# Designing a minibinder against a YcnI-like protein

The target is a YcnI-like domain-containing protein from Pseudomonadota. The binding site spans strands and neighbouring loops, mixing nonpolar side chains with charged ones.

Target sequence: MNKYLLSAGAFLVLGTSAAFAHITLETQEAAVGSTYKAILRVPHGCDGKATIALRVQIPEGVIAVKPMPKPGWTLQVKKGKYDKSYQLYGQAVTDGVKEVDWSGGSLPDEFYDEFVFRATLTADLPVGQKLYFPVVQECDGAADRWIEIPAAGQDEDALESPAPGIKLLPKK

Starting minibinder, 69 residues: NEIPESMDDDAFWSYARLSQQARTSPIAAGYLERVDALAKEGPEKNRDEILRTMREGIEAYEREQRAAQ

In silico complex, binder last:
């Protein structure tokens, strides 16, 4: 049986598992209790079609969200109630931005762009775990949904459409 | 991800929210497991039960968090 050559070829296949670029965050770790600049990197459209909307869910424990306006795009937010009260500079905060939506623009599949917001990572967030920001990418006649989040113990690299995430570091 | 393309954005958001909650909550993890089983069985035929189960799981997690405050 000559499948040993296929096993060697499997090493090359494993080394090229990054053939499909995901939407990711540029900075992939941050301390709890800090200001975080979220830069979502969009390397491709959907099925070769232009990106016309990018929608981001803000996870619990991320507050004081301020998205960056983008020329040629309409920026909207959806606000809502948090699961609990957080402290921001000694003030109780119980609601804020839960979703950030850029829409009405056009990012051709062959071009790269970034979508940015600032936020506070509250000290309540679990140090040592990853925190995920689900993203829906809408294209002209198609969509990619970067919403998969690994279960405890699940291999994140096995997910087809993982949500962008950051590793939570101890408070500085 | 087994959630059908025909569901609206709220369904995908609910699935992602429940998935993140399940990383730290056995209650949420139980609901997520039921959602995944329903989707594997037949995501379109089980559409309403999937949506209901996700909503119930998210609400159960929120009650857990409030009780812990």
């Amino acid at each position: 049986m000559n499948k040993y050559l296929l096993s060697a070829g499997a090493f090359l296949v494993l080394g090229t598992s990054a053939a499909f670029a995901h939407i990711t965050l540029e900075t992939q770790e941050a301390a709890v209790g800090s200001t975080y600049k979220a830069i979502l990197r969009v390397p491709h459209g959907c099925d070769g079609k232009a990106t016309i909307a990018l929608r981001v869910q803000i996870p619990e424990g991320v507050i004081a969200v301020k998205p960056m306006p983008k020329p040629g795009w309409t920026l909207q937010v959806k606000k809502g109630k948090y699961d609990k009260s957080y402290q921001l500079y000694g003030q109780a905060v119980t609601d804020g931005v839960k979703e950030v939506d850029w829409s009405g623009g056009s990012l051709p599949d062959e071009f790269y762009d970034e979508f940015v917001f600032r936020a506070t990572l509250t000290a309540d967030l679990p140090v040592g775990q990853k925190l995920y920001f689900p993203v829906v990418q809408e294209c002209d006649g198609a969509a990619d949904r970067w919403i998969e989040i690994p279960a405890a113990g699940q291999d994140e690299d096995a997910l087809e459409s993982p949500a962008p995430g950051i590793k939570l570091l101890p408070k500085k | 991800n087994e959630i059908p393309e025909s569901m609206d954005d709220d369904a995908f958001w609910s699935y992602a929210r429940l998935s993140q909650q399940a990383r730290t909550s056995p209650i949420a993890a139980g609901y997520l497991e039921r959602v995944d089983a329903l989707a594997k069985e037949g995501p379109e035929k089980n559409r309403d039960e999937i949506l209901r189960t996700m909503r119930e799981g998210i609400e159960a997690y929120e009650r857990e968090q409030r009780a812990a405050q």

The binder's second helix lays Phe12, Trp13, Ala16, Gln20 and Arg23 across the site, while its fourth helix and tail meet the target loop at Asp83 and Lys84. All structures and binding changes here are computational predictions, not observations. Each design is built on and compared with the baseline, the best so far.

## Glu62Ala

With Glu62Ala, is binding tightened or loosened? Tightened, the prediction says. Binder Glu62 sits against target Asp83, acid beside acid. Alanine keeps the contact without the charge, which probably relieves repulsion. Binder Arg23 also gains a hydrogen bond to target Gln129, and binder Gln69 one to the backbone of target Ser85. This design becomes the baseline.

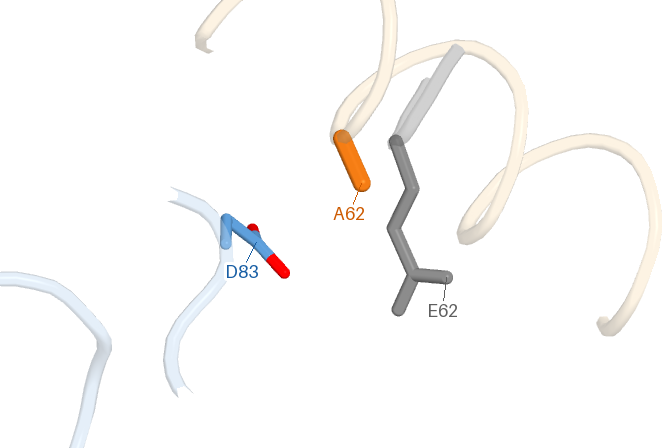
Glu62Ala beside target Asp83, with the old side chain gray, the new one orange and target residues blue. These views use one predicted model apiece and draw its polar contacts as dashes; the text counts only contacts that most of the models share.

## Gln21Phe and Arg66Ile

Consider Gln21Phe with Arg66Ile. Do they raise, lower or preserve predicted binding? They lower it. Binder position 21 trades a glancing contact with target Asp83 for packing against target Glu60, while position 66 leaves target Lys84 and only grazes Asp83. Nonpolar groups may suit these charged loops poorly, though neither edit is tested alone.

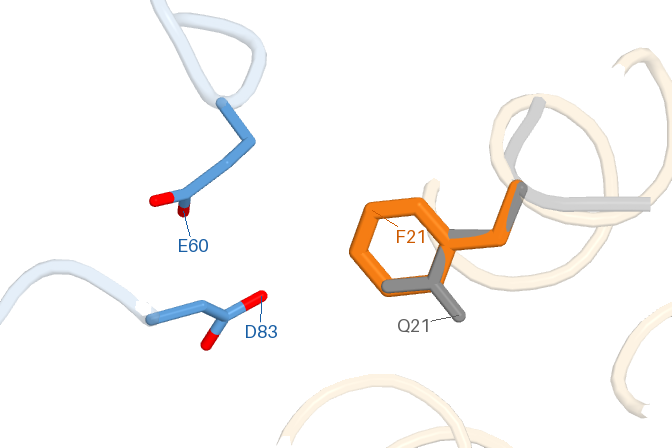
Gln21Phe near target Glu60 and Asp83.

## Tyr61Leu

What does Tyr61Leu do to the modelled complex? It weakens it. Binder Tyr61 brushes target Asp83, whereas leucine has no lasting contact, and the tail's hydrogen bond to target Ser85 disappears. So faint a contact explains little; perhaps the ring helps position the fourth helix.

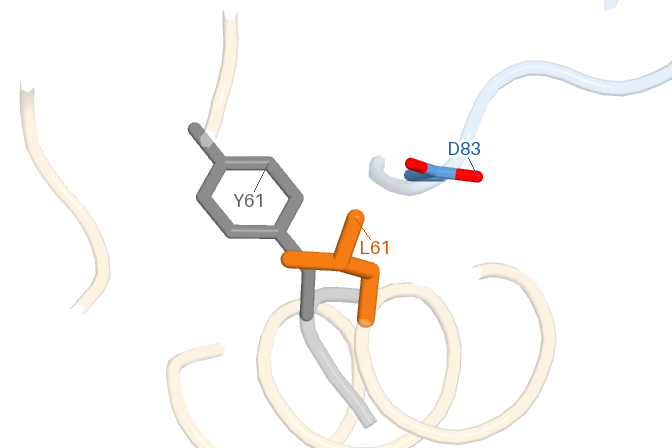
Tyr61Leu near target Asp83.

## Gln20Glu and Arg23Tyr

Suppose we can afford only designs that improve binding. Does Gln20Glu with Arg23Tyr qualify? It doesn't; predicted binding falls sharply. The new residues preserve the hydrogen bonds to the backbones of target Tyr132 and Pro150, but position 23 loses its bond to target Gln129. That loss may matter, as may placing glutamate's charge against target Tyr132 and Ile149.

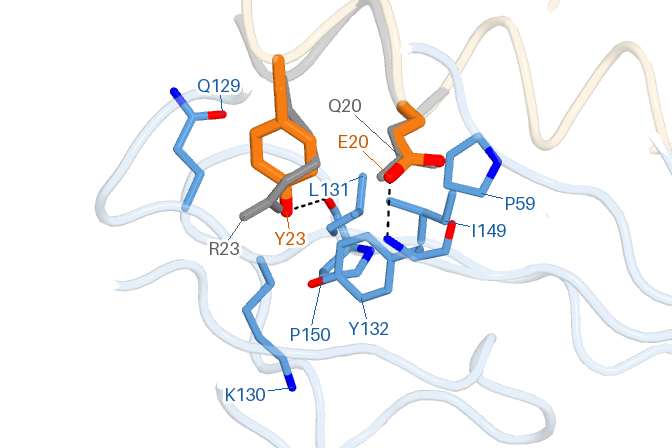
Gln20Glu and Arg23Tyr among target Gln129, Tyr132, Ile149 and Pro150.

## Ala62His

Does Ala62His tighten or loosen binding? It loosens it, going by the model. Like alanine, histidine rests on target Asp83, and it adds a hydrogen bond to that residue's backbone. However, the binder's bonds to target Gln129 and Ser85 vanish, suggesting that the larger side chain disturbs the fit elsewhere.

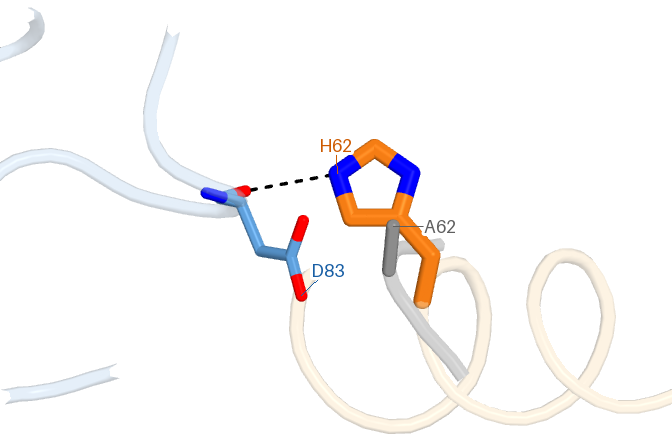
Ala62His beside target Asp83.

## Asn1Phe

Take Asn1Phe. Is predicted binding raised, lowered or preserved? It is roughly preserved. In the baseline, binder Asn1 has no persistent contact with the target, and phenylalanine finds none either, so there is presumably little to gain or lose. Asparagine stays.

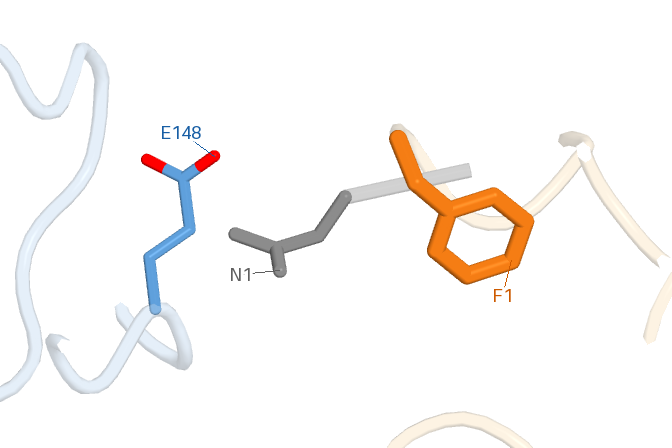
Asn1Phe with target Glu148.

## Ala16Phe

What does Ala16Phe do to the computed strength of the complex? It weakens it greatly. Binder Ala16 nestles against target Pro134, but with phenylalanine the binder cannot be placed reliably. The likely reason is that a space suited to a methyl group cannot hold a ring.

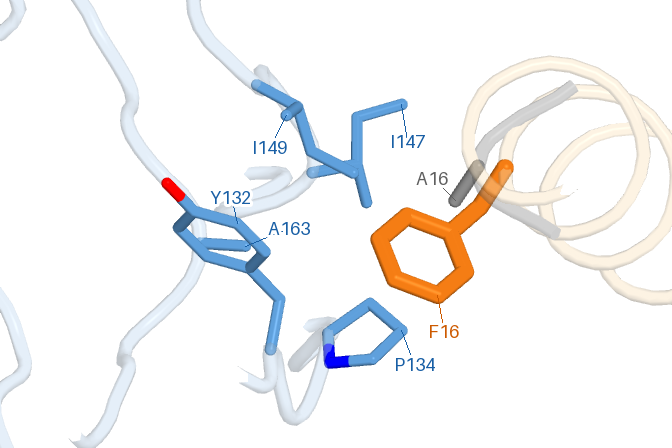
Ala16Phe among target Tyr132, Pro134, Ile147 and Ile149.

## Phe12Asp and Gln20Leu

If only stronger binding earns a place, does Phe12Asp with Gln20Leu earn one? No; expected binding drops steeply. Binder Asp12 retains phenylalanine's contacts with target Arg145 and Ile147 and forms a salt bridge to the arginine. Leucine, however, cannot supply glutamine's hydrogen bond to the backbone of target Tyr132. The binder shifts, and its Arg23 leaves target Gln129 and Tyr132. These losses plausibly outweigh the new charge pair.

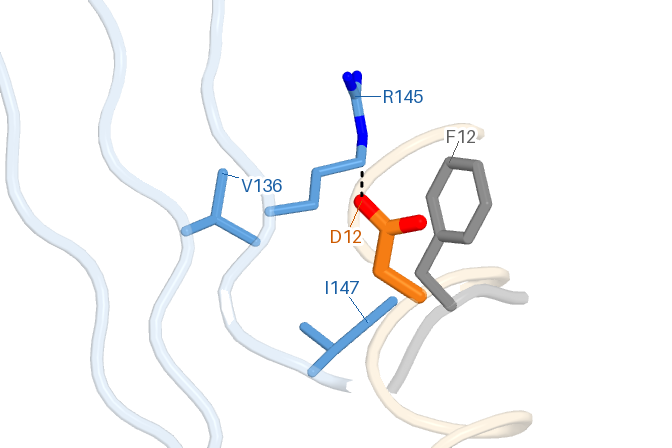
Phe12Asp with target Val136, Arg145 and Ile147.

## Ala16Trp and Gln69Tyr

With Ala16Trp and Gln69Tyr, is binding tighter or looser? Far looser, by prediction. In the baseline, these positions meet target Pro134 and the target loop at Lys84 and Ser85, respectively. The edited binder has no dependable placement. Crowding at position 16 would echo the phenylalanine result, though the tail edit's share is unknown.

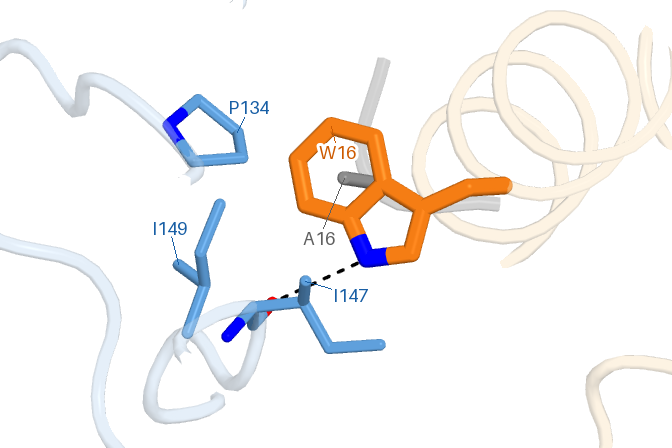
Ala16Trp with target Pro134, Ile147 and Ile149.

## Gln20Asp and Arg23Asp

Consider Gln20Asp with Arg23Asp. Does modelled binding rise, fall or hold? It falls a long way, and the binder's position becomes uncertain. The original side chains reach target Gln129 and the backbones of target Tyr132 and Pro150. Aspartate is shorter and, when charged, cannot donate side-chain hydrogen bonds, so it probably cannot maintain those links.

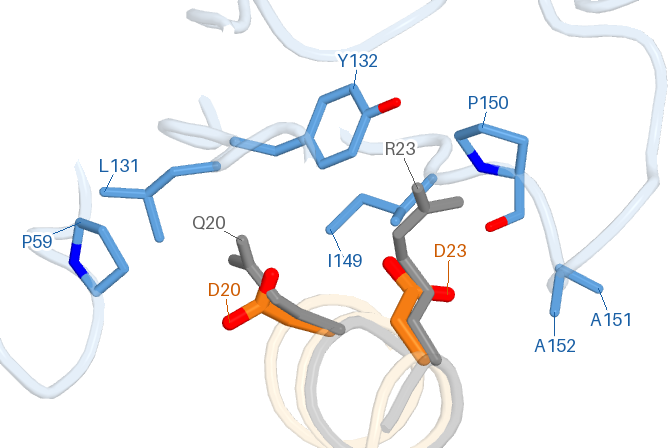
Gln20Asp and Arg23Asp, laid onto the baseline's pose, near target Tyr132, Ile149 and Pro150.

## Phe12Asp and Trp13Tyr

What do Phe12Asp and Trp13Tyr do to the complex? They are predicted to weaken it. Binder Asp12 again pairs with target Arg145. Binder Tyr13 forms hydrogen bonds with target Arg55 and Gln57, but lacks tryptophan's bond to target Glu99 and its contact with target Val135. Both edits shrink the nonpolar surface, and the new polar links may not compensate.

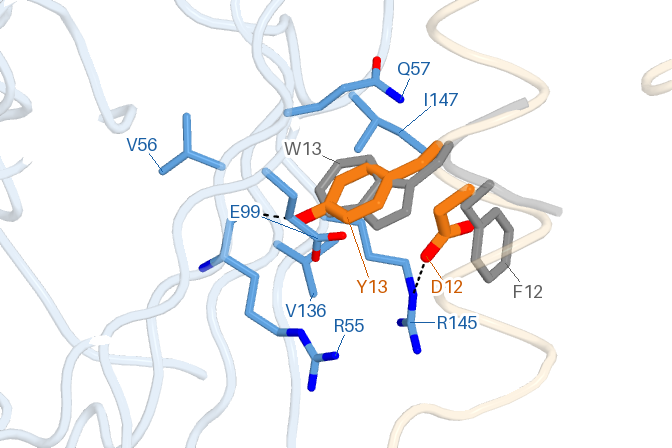
Phe12Asp and Trp13Tyr among target Arg55, Gln57, Glu99, Arg145 and Ile147.

## Pro4Lys and Phe12Leu

On a budget reserved for better binding, does Pro4Lys with Phe12Leu qualify? It qualifies; predicted binding goes up. Where proline makes no stable contact, binder Lys4 lies against target Ile147, forms a salt bridge with target Glu148 and hydrogen-bonds to target Ser161. Binder Leu12 gives up target Arg145 but keeps Ile147, which binder Trp13 now touches too. Lysine's contacts offer a tempting explanation, but the credit belongs to the pair. Both edits join Glu62Ala in the baseline.

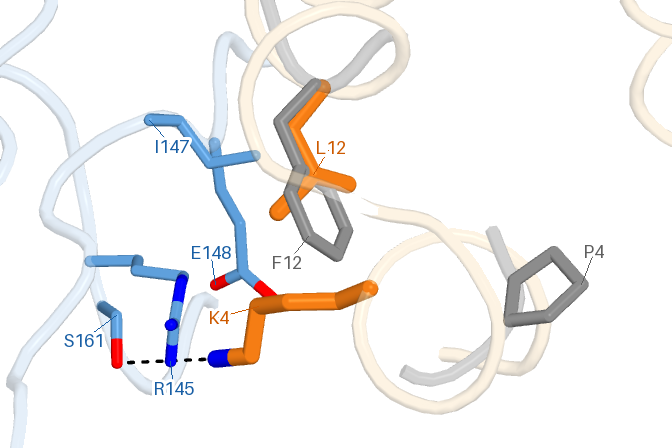
Pro4Lys and Phe12Leu, with the old binder laid onto the new pose, near target Arg145, Ile147, Glu148 and Ser161.

## Ala62Tyr and Gln69Asp

Do Ala62Tyr and Gln69Asp tighten or loosen binding? They loosen it, as computed. Binder Tyr62 still rests on target Asp83, but binder Asp69 loses glutamine's packing on target Lys84 and Ser85 and its bond to the latter's backbone. Releasing the tail or enlarging position 62 could be responsible, despite new salt bridges elsewhere.

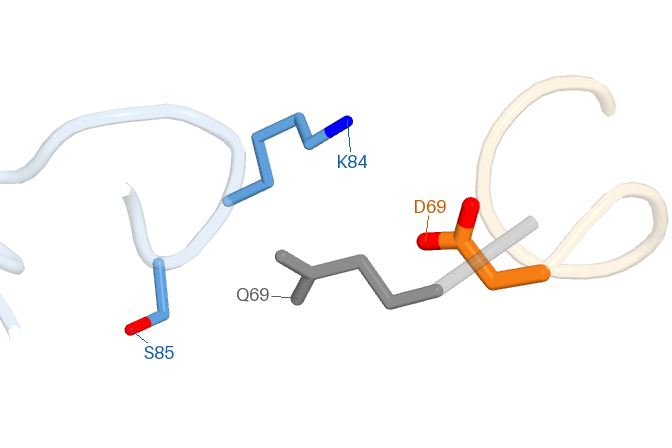
Gln69Asp near target Lys84 and Ser85.

## Tyr61Phe

Now take Tyr61Phe. Does it raise, lower or preserve expected binding? It preserves it, more or less, and the baseline keeps tyrosine. Either ring merely skims target Asp83. Set beside the leucine result, this suggests that the ring matters more than its hydroxyl.

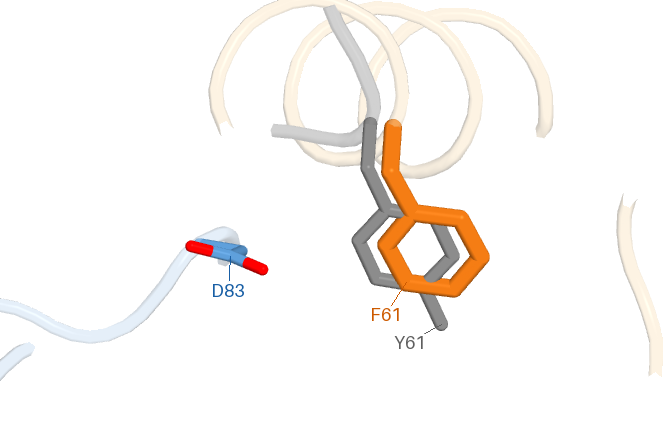
Tyr61Phe near target Asp83.

## Arg23Tyr and Ala62Val

What do Arg23Tyr and Ala62Val do to the modelled complex? They weaken it. Binder Tyr23 keeps the bond to the backbone of target Pro150, but loses arginine's bond to target Gln129 and its packing on target Tyr132 and Ile149. Valine, like alanine, touches target Asp83. The contacts point toward position 23, although valine's modest helix preference could also contribute.

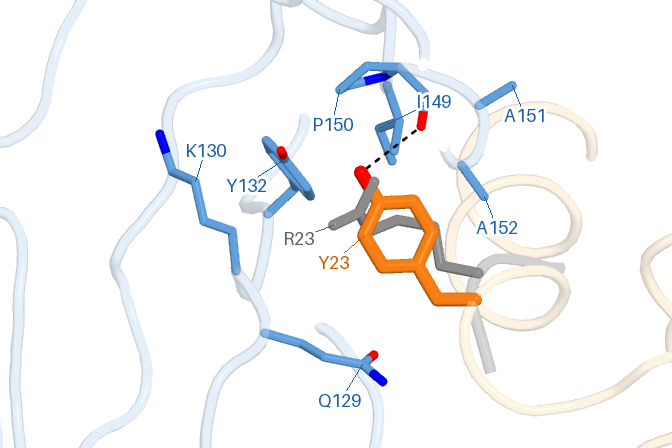
Arg23Tyr among target Gln129, Tyr132, Ile149 and Pro150.

## What this target wants

The best design carries Pro4Lys, Phe12Leu and Glu62Ala. It has a confidently modelled interface and is predicted to bind far better than the start.

Final sequence: NEIKESMDDDALWSYARLSQQARTSPIAAGYLERVDALAKEGPEKNRDEILRTMREGIEAYAREQRAAQ

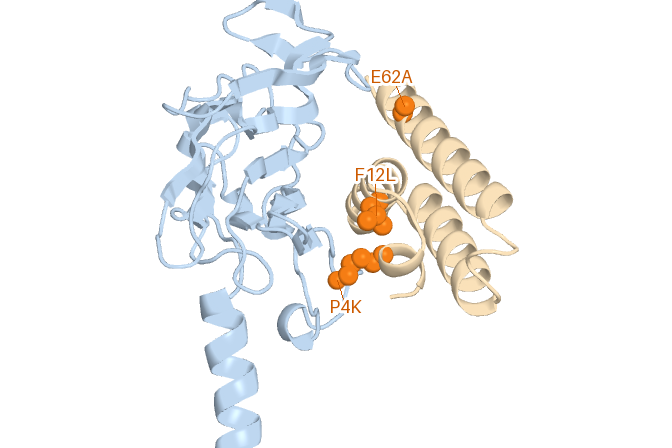
The final complex, with the target pale blue, the binder pale orange and side chains that differ from the start as orange spheres.

The predictions favor an interface carried by the binder's second helix. Trp13 spreads across the target's strands and hydrogen-bonds to target Glu99, nonpolar Leu12 covers target Ile147, and small Ala16 fits against target Pro134. Binder Gln20 and Arg23 provide long hydrogen-bond donors that reach the target's backbone.

Around that core, they favor lysine at binder position 4 near target Glu148, tested only alongside Leu12. They also favor an aromatic ring at 61, alanine at 62 facing target Asp83, and glutamine at 69 beside target Ser85.

The clearest things to avoid are bulk at binder position 16, leucine at 61, and glutamate or histidine at 62. Paired edits also argue, less directly, against acids at 12, 20, 23 and 69, and tyrosine at 13 or 23. An added salt bridge or hydrogen bond does not ensure better predicted binding, so weigh each against the contacts given up.